# Side-chain changes in a minibinder against the response regulator UvrY

Target, UvrY from Aurantimicrobium (possibly one domain of the protein): MRDTRVLYVEDDPALRAIMSKLLHSQDGIDVVANVGNSHEALECAQTSQIDVALLDIALGHNSATGQELALQLRSINSNIGIVIYSQHAEVNFLSQLSARNLEGWSTIQKSASIDMPYLVDVLRSTARGLSIIDPKILETERSESSTEFEQLTPRQHEIMALIVEGIDVPHISEKLGVSAVTIRQELSRIYKVIVPEPAPGTDLRTTAVLRYLRRSRSYAWTHGE

Starting binder, 63 residues: MSEDERLDEEFDALIQFVEQNPDASENIKLIAEILKKVKESGDEELYKEVKHALKEIIEQANQ

Here is the predicted structure of the unmutated complex.
Amino acid sequence: MRDTRVLYVEDDPALRAIMSKLLHSQDGIDVVANVGNSHEALECAQTSQIDVALLDIALGHNSATGQELALQLRSINSNIGIVIYSQHAEVNFLSQLSARNLEGWSTIQKSASIDMPYLVDVLRSTARGLSIIDPKILETERSESSTEFEQLTPRQHEIMALIVEGIDVPHISEKLGVSAVTIRQELSRIYKVIVPEPAPGTDLRTTAVLRYLRRSRSYAWTHGE
Amino acid sequence: MSEDERLDEEFDALIQFVEQNPDASENIKLIAEILKKVKESGDEELYKEVKHALKEIIEQANQ
């Protein structure tokens, strides 16, 4: 079986150098390139055969940069495996992806306790189209979802259900028999609960919809009914 | 003492520092864990490669 060809992207020069040596020592993978930024990663993906990319989600000062790079890599090669290497549970991004984009898309929590056999297995499996999500990431997501979900009133849930279905405020107003001004006021309160302290440039509506959808699926699983 | 022996002592101190300081950055913790695991594996050639890779990065940062 041919070695899995890996592109490793990490902007911390010391971690990149050391992790690259460790990855190079592993059987079953071939580290084609280890690069420090998105431009070099995209260049490598255009000029070399890459089966899977190992991406640090917090490239630079914005964790969205690693997620954006993953999508750009997929636009170049729709079959490239993506392994997100995250220090924290970052499942909001996964909610933005279609089900087909999640094939060959894995997420591993970056932690002080490294398990190289596991990482190699994830890289190889992801290159073959499997998707592995670190259980710790799922556990953290469920905890956050339950807490924020419980803070919304039944009326606020009703409004969000219509927003998620793509119904605009005027039609929500008609459907619920409540003024559009009141609906917008409630949405503002909902966003403060679901998206507390958003990063600059965050689209509150889009982010709230994605978090609500994710929590709705988690809630249905938990209650099994 | 040789430069290689001095690097060993410095990296042993890094490992010990991280083990005693749970609030060290995640990247520093991961670097220390890699150094520790490679040293304990007995793969002397890999450990030499890892030490020199880190030394080279440190020297470039000091330029």

The site on UvrY centres on a helix running from Pro13 to Ser25, which presents the nonpolar Ala14, Leu15, Ile18, Met19 and Leu22, with Asp12 just before it and Lys21 along its side. Tyr85, Gln87 and a loop from Lys110 to Ile114 complete the surface. The binder's helix 2 meets both the target helix and this loop, while its helix 3 lies along the target helix.

All structures and outcomes here are model predictions, so experiments might show different effects on binding. Each step edits the template, meaning the best design so far.

## Helix 2 between the target helix and loop

Step 1, N27F+E33V, scores below the template. On helix 2, the binder's Asn27 hydrogen-bonds to the target's Asp12 and Lys110 and touches Leu15, while its Glu33 rests against target Ala112. Phenylalanine cannot make those hydrogen bonds, and valine shortens the side chain facing the loop. The variant cannot be placed reliably on the target, so its contacts are unknown, and the two edits cannot be judged separately.

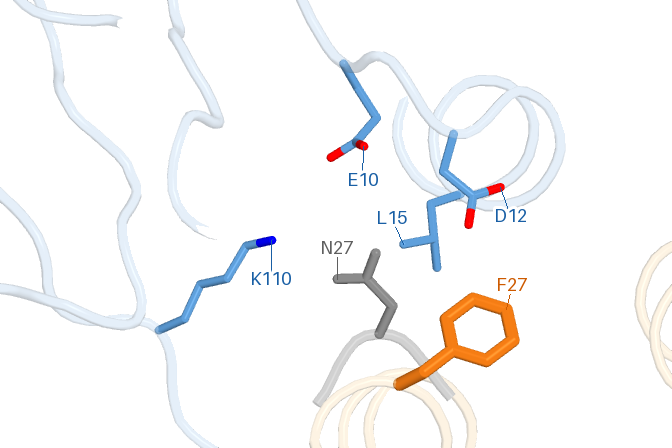
N27F with the old side chain in gray, the new one in orange, and target Glu10, Asp12, Leu15 and Lys110 in blue. Dashes in these pictures mark polar contacts in a single prediction; some don't hold up in repeat predictions, and the text doesn't count them.

Step 2 makes N27I alone, and predicted affinity is lower. Again no dependable binding mode emerges. Replacing Asn27 is therefore enough to do harm, probably because its small amide can both donate and accept hydrogen bonds, whereas a hydrocarbon satisfies neither the target's Asp12 nor its Lys110.

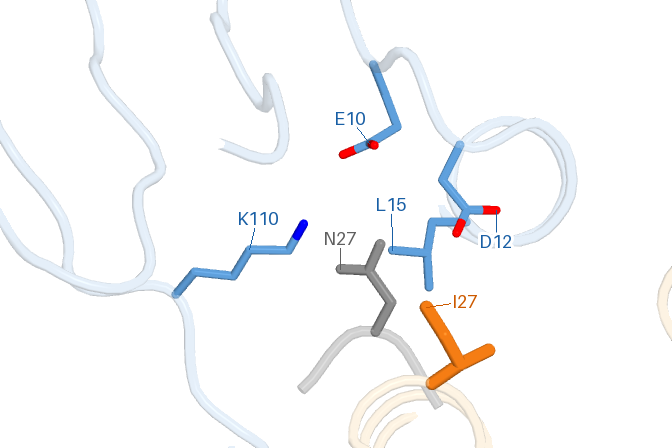
N27I beside target Glu10, Asp12, Leu15 and Lys110.

In step 3, L30W+I57Y is disfavored by the calculation. Binder Leu30 sits among the target's Leu15, Tyr85, Lys110 and Ile114, and Ile57 on helix 3 covers target Pro13, Ala14 and Ala17. Both replacements are large aromatics that may crowd the interface, but the modelled complex is too uncertain to show whether either does.

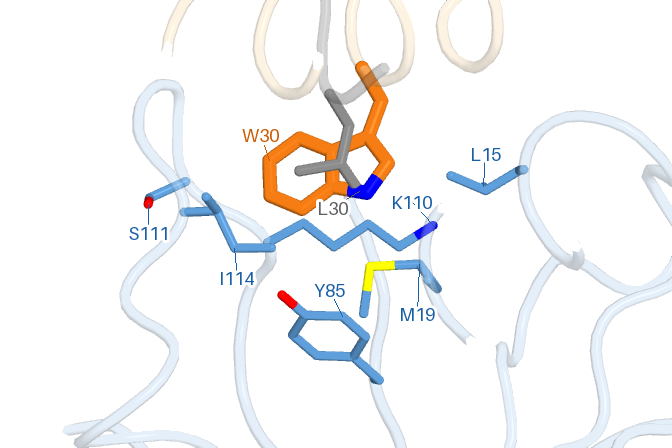
L30W among target Leu15, Met19, Tyr85, Lys110 and Ile114.

Step 4 tries I34Y+I57L, which also scores below the template. Binder Ile34 fits against a nonpolar patch formed by the target's Ile18, Met19, Leu22 and Ile114. A bulky ring with a hydroxyl there seems a greater disturbance than exchanging isomers at position 57. That remains an inference, since the edits come together and yield no trustworthy structure.

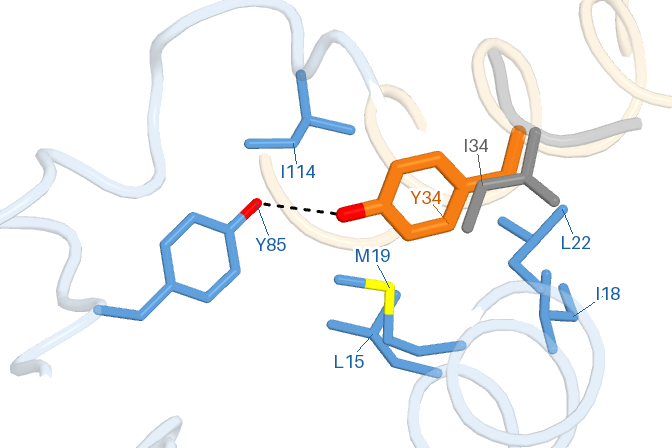
I34Y facing target Ile18, Met19, Leu22 and Ile114.

With L30F+E49Y in step 5, predicted affinity is lower. Phenylalanine puts a rigid ring in the space Leu30 occupies, and tyrosine removes the negative charge of helix 3's Glu49 next to target Lys21. Either could matter, and the binder's placement is again uncertain. Both aromatics tried at position 30 belong to disfavored pairs, which suggests limited room without proving it.

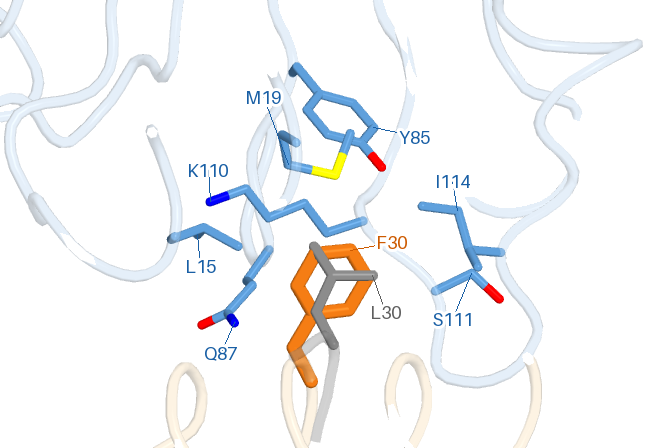
L30F with target Leu15, Tyr85, Gln87, Lys110 and Ile114.

Step 6, E33Y, scores far above the template, which until now is the starting design. Where Glu33 touches only target Ala112, Tyr33 lies against Ser113 and Ile114 and hydrogen-bonds to the Ile114 backbone. Binder Leu30 also exchanges its contact with target Lys110 for one with Ser113. Tyrosine plausibly suits this loop because it can cover nonpolar surface while offering a polar partner to exposed backbone. E33Y is carried forward.

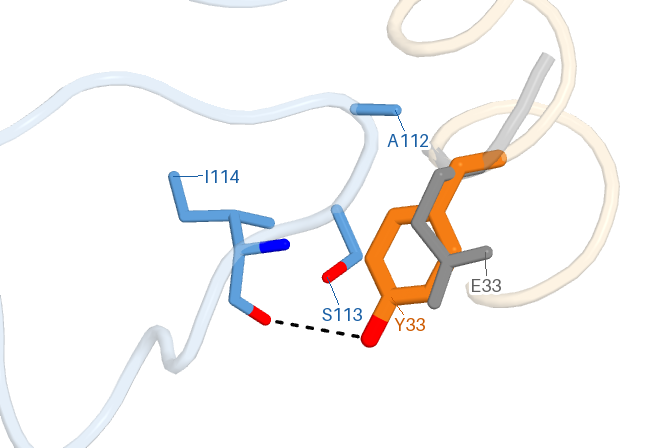
E33Y next to target Ala112, Ser113 and Ile114.

## Along the target helix and behind the binding face

Step 7, L54Y, leaves predicted affinity about the same. In this template, Leu54 on helix 3 touches target Ala14. Tyrosine reaches Ile18 as well, but binder Ile31 loses its own contact with Ile18, so the ring may only redistribute packing. Leu54 stays.

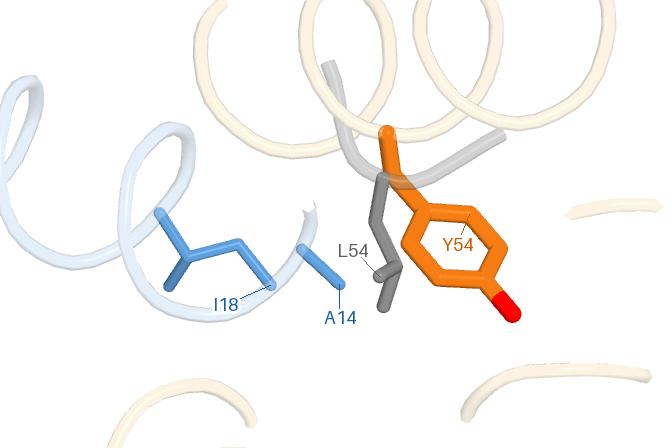
L54Y beside target Ala14 and Ile18.

Step 8 combines I31M+E56A and is strongly disfavored by the calculation. Met31 on helix 2 meets the same target residues as Ile31, namely Ala14, Leu15 and Ile18, and position 56 on helix 3 has no persistent target contact before or after. The contacts do not explain the drop. A flexible methionine may fit less snugly than isoleucine, or Glu56 may help the binder's own fold.

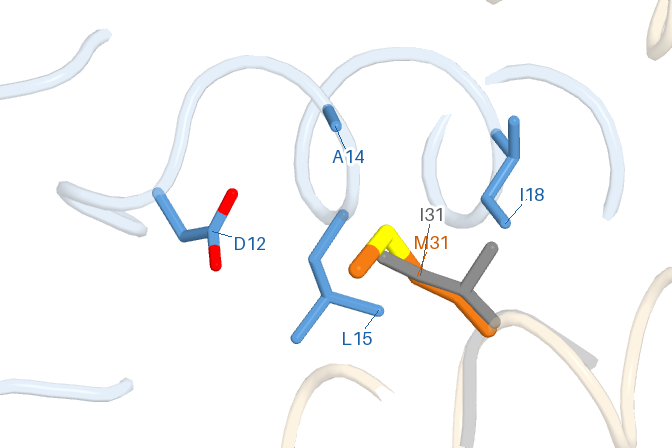
I31M against target Asp12, Ala14, Leu15 and Ile18.

For I57V in step 9, predicted affinity is higher. Valine, one carbon smaller, keeps the contacts with target Pro13 and Ala14 and gives up the one with Ala17. Less bulk here may let helix 3 settle more comfortably against the start of the target helix. I57V joins E33Y in the template.

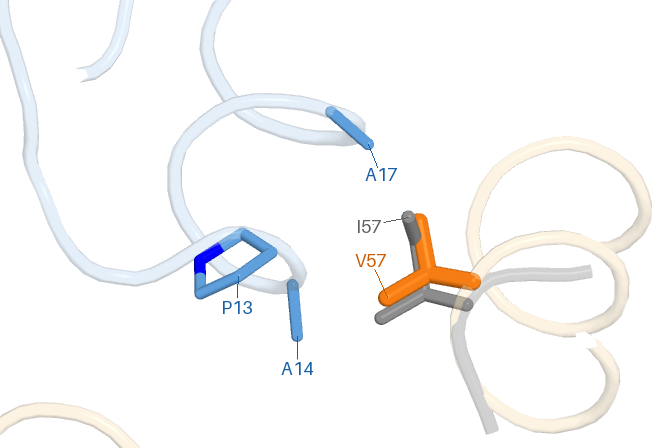
I57V near target Pro13, Ala14 and Ala17.

Step 10 repeats L54Y on the new template and scores about level with it. This time leucine and tyrosine both touch target Ala14 and Ile18, and binder Leu30 picks up a contact with target Ala112. The ring appears tolerated in both backgrounds but brings no advantage, and it is not kept.

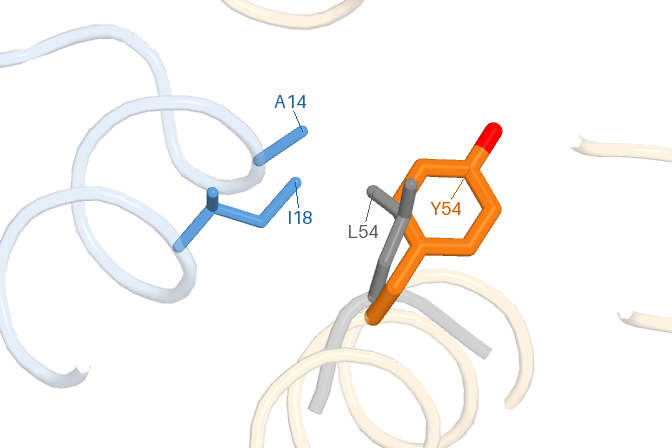
L54Y in step 10, with target Ala14 and Ile18.

The edit in step 11 is F17Y, and the calculation is essentially indifferent to it. This position is on the binder's helix 1, where neither ring makes lasting contact with UvrY, so the added hydroxyl has no target partner. Binder Leu30 again gains target Ala112 without evident benefit. The template keeps Phe17.

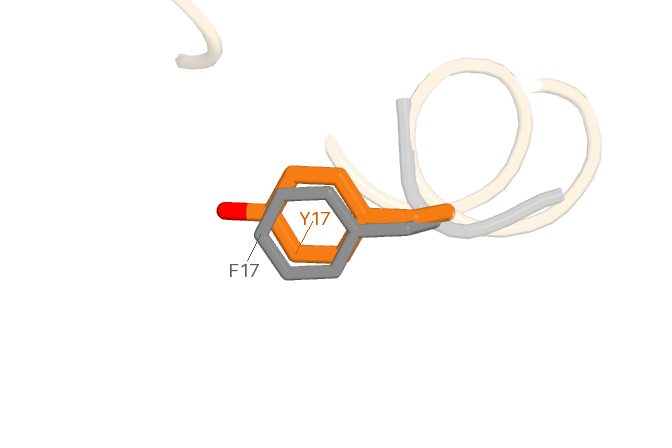
F17Y, with no target residue close enough to be drawn.

Step 12, V50I+A53L, scores below the template. Both edits enlarge side chains on helix 3. Ile50 adds target Lys21 to the Ile18 contact that valine makes, Leu53 touches Lys21 as alanine does, and binder Glu49 gains a salt bridge to that lysine. Meanwhile, binder Ile34 loses contact with target Met19. Extra bulk at the edge may disturb the central packing by more than the salt bridge repays. Neither edit is retained.

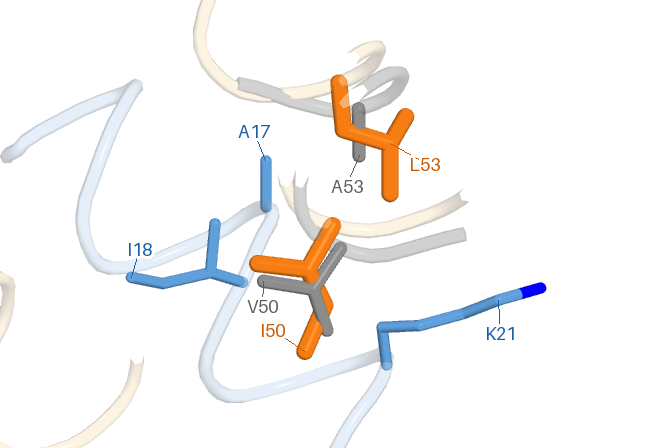
V50I+A53L alongside target Ala17, Ile18 and Lys21.

## The target loop, the nonpolar patch and their margins

Step 13 introduces E26I, which is favored by the calculation. Glu26, early in helix 2, touches only target Gln87, whereas isoleucine also reaches Lys110 and Ser111. A branched hydrocarbon may pack well against the carbon portions of these polar residues, while avoiding the cost of partly burying a charge. E26I enters the template.

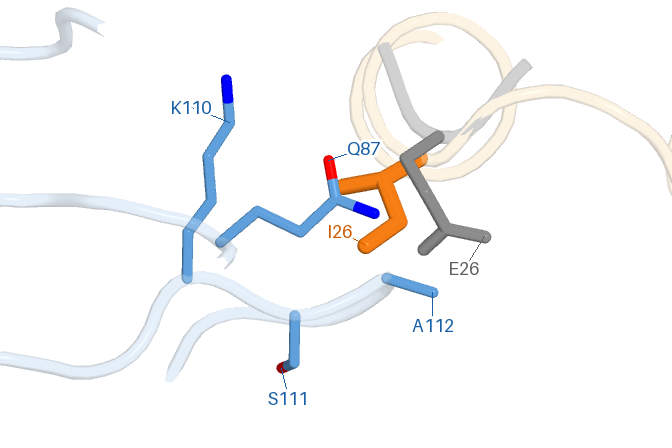
E26I with target Gln87, Lys110, Ser111 and Ala112.

After H52L in step 14, predicted affinity is roughly unchanged. Neither side chain at this helix 3 position engages the target consistently. Binder Leu30 gains contacts with target Lys110, Ser111 and Ala112, which shows that additional modelled contacts need not improve a design. His52 remains.

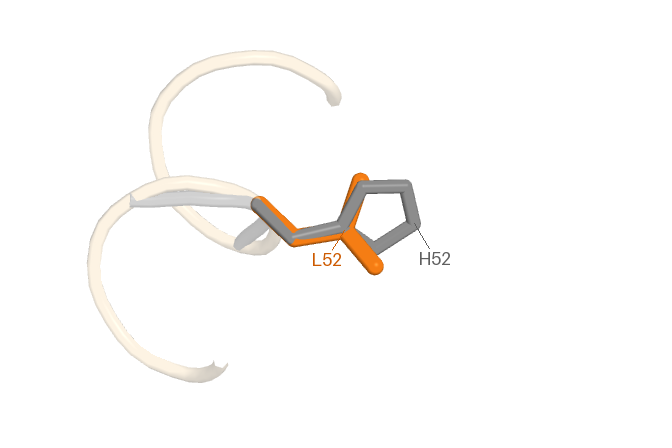
H52L, with no target residue near enough to appear.

Step 15, K37S, scores on a par with the template. Lys37 on helix 2 hydrogen-bonds to the backbone of target Ile114 in the starting design, but it has no stable target contact in this template, where Tyr33 bonds to that backbone. Serine makes none either, so there is apparently little to lose or gain. The edit is not adopted.

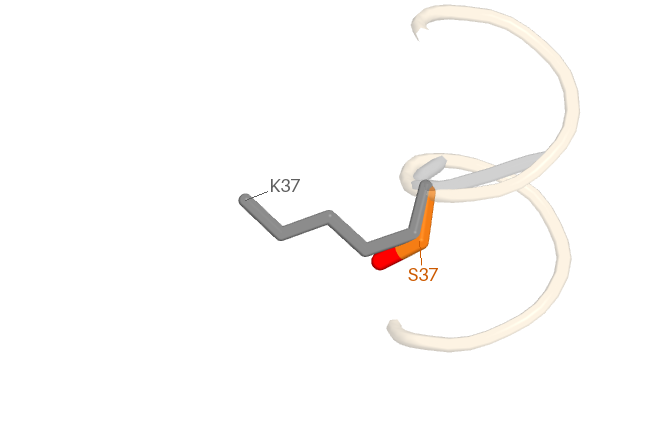
K37S, with no target residue within drawing distance.

In step 16, I34S gives far lower predicted affinity. The template's Ile34 contacts target Ile18, Met19 and Leu22, and serine keeps only Ile18. Its neighbours shift too: binder Ile31 loses target Ile18, and Leu30 and Tyr33 lose target Ser113. New contacts with the target's Lys110 and Ala112 do not make up the difference. A small polar side chain probably leaves the nonpolar patch poorly filled, and Ile34 stays.

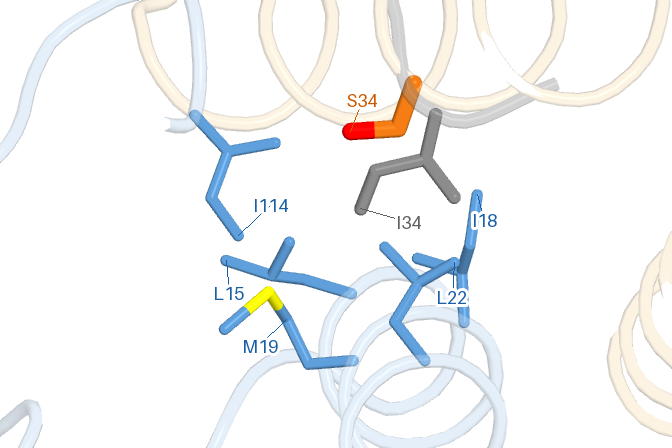
I34S facing target Leu15, Ile18, Met19, Leu22 and Ile114.

Step 17, L30I+V57G, scores above the template. Ile30 keeps the target's Leu15 and Ile114 and trades Ser113 for Lys110, Ser111 and Ala112, while Gly57 only grazes target Pro13, Ala14 and Ala17. Elsewhere, binder Ile26, Leu35 and Glu49 gain contacts with target Ala112, Ile18 and Lys21, respectively, and Tyr33 loses its backbone hydrogen bond. Different branching at position 30 and less bulk at 57 may let the binder reseat, but neither edit can be credited alone. Both are carried forward.

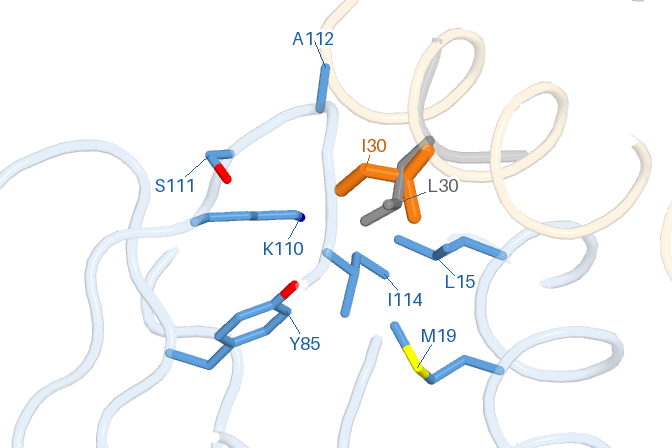
L30I among target Leu15, Lys110, Ser111, Ala112 and Ile114.

## The whole interface

The best design overall carries E26I+L30I+E33Y+I57G: MSEDERLDEEFDALIQFVEQNPDASINIKIIAYILKKVKESGDEELYKEVKHALKEGIEQANQ

Its predicted affinity is far higher than that of the starting design, and its interface is modelled with confidence. Just beyond Gly57, the binder's Gln60 and Ala61 now rest against target Pro13.

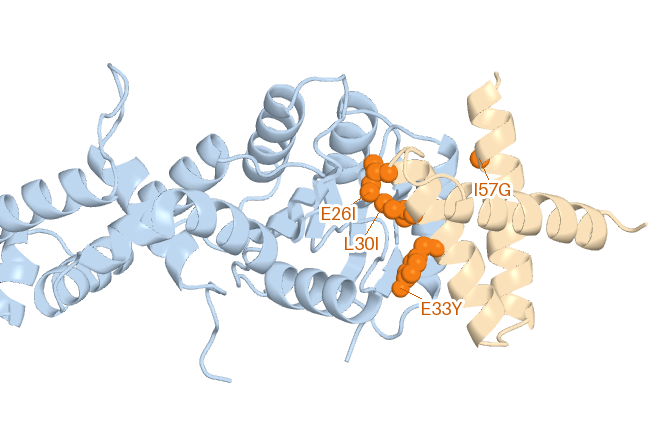
The final complex, with the target in pale blue, the binder in pale orange, and side chains that differ from the start as orange spheres.

The predictions favor an interface carried by the binder's helix 2, with compact, branched nonpolar side chains around a polar anchor. Asn27 supplies that anchor at the target's Asp12 and Lys110. Isoleucines at binder positions 30, 31 and 34 cover the target's Leu15, Ile18, Met19, Leu22 and Ile114, with the most direct evidence for Ile34. Against the target loop, isoleucine at 26 and tyrosine at 33 are each favored over glutamate. Tyr33 keeps its packing without the hydrogen bond in the best design, so that bond may be dispensable.

On helix 3, the predictions favor modest bulk: Val50 and Ala53, leucine or tyrosine at 54, and a small residue at 57. The edits tried at binder positions 17, 37 and 52 make little difference. The calculations argue against a hydrophobic replacement for Asn27 or a small polar residue at 34. On the weaker evidence of paired edits, they also argue against aromatics at 30 or 34, methionine at 31 together with alanine at 56, and enlarging 50 and 53 at once.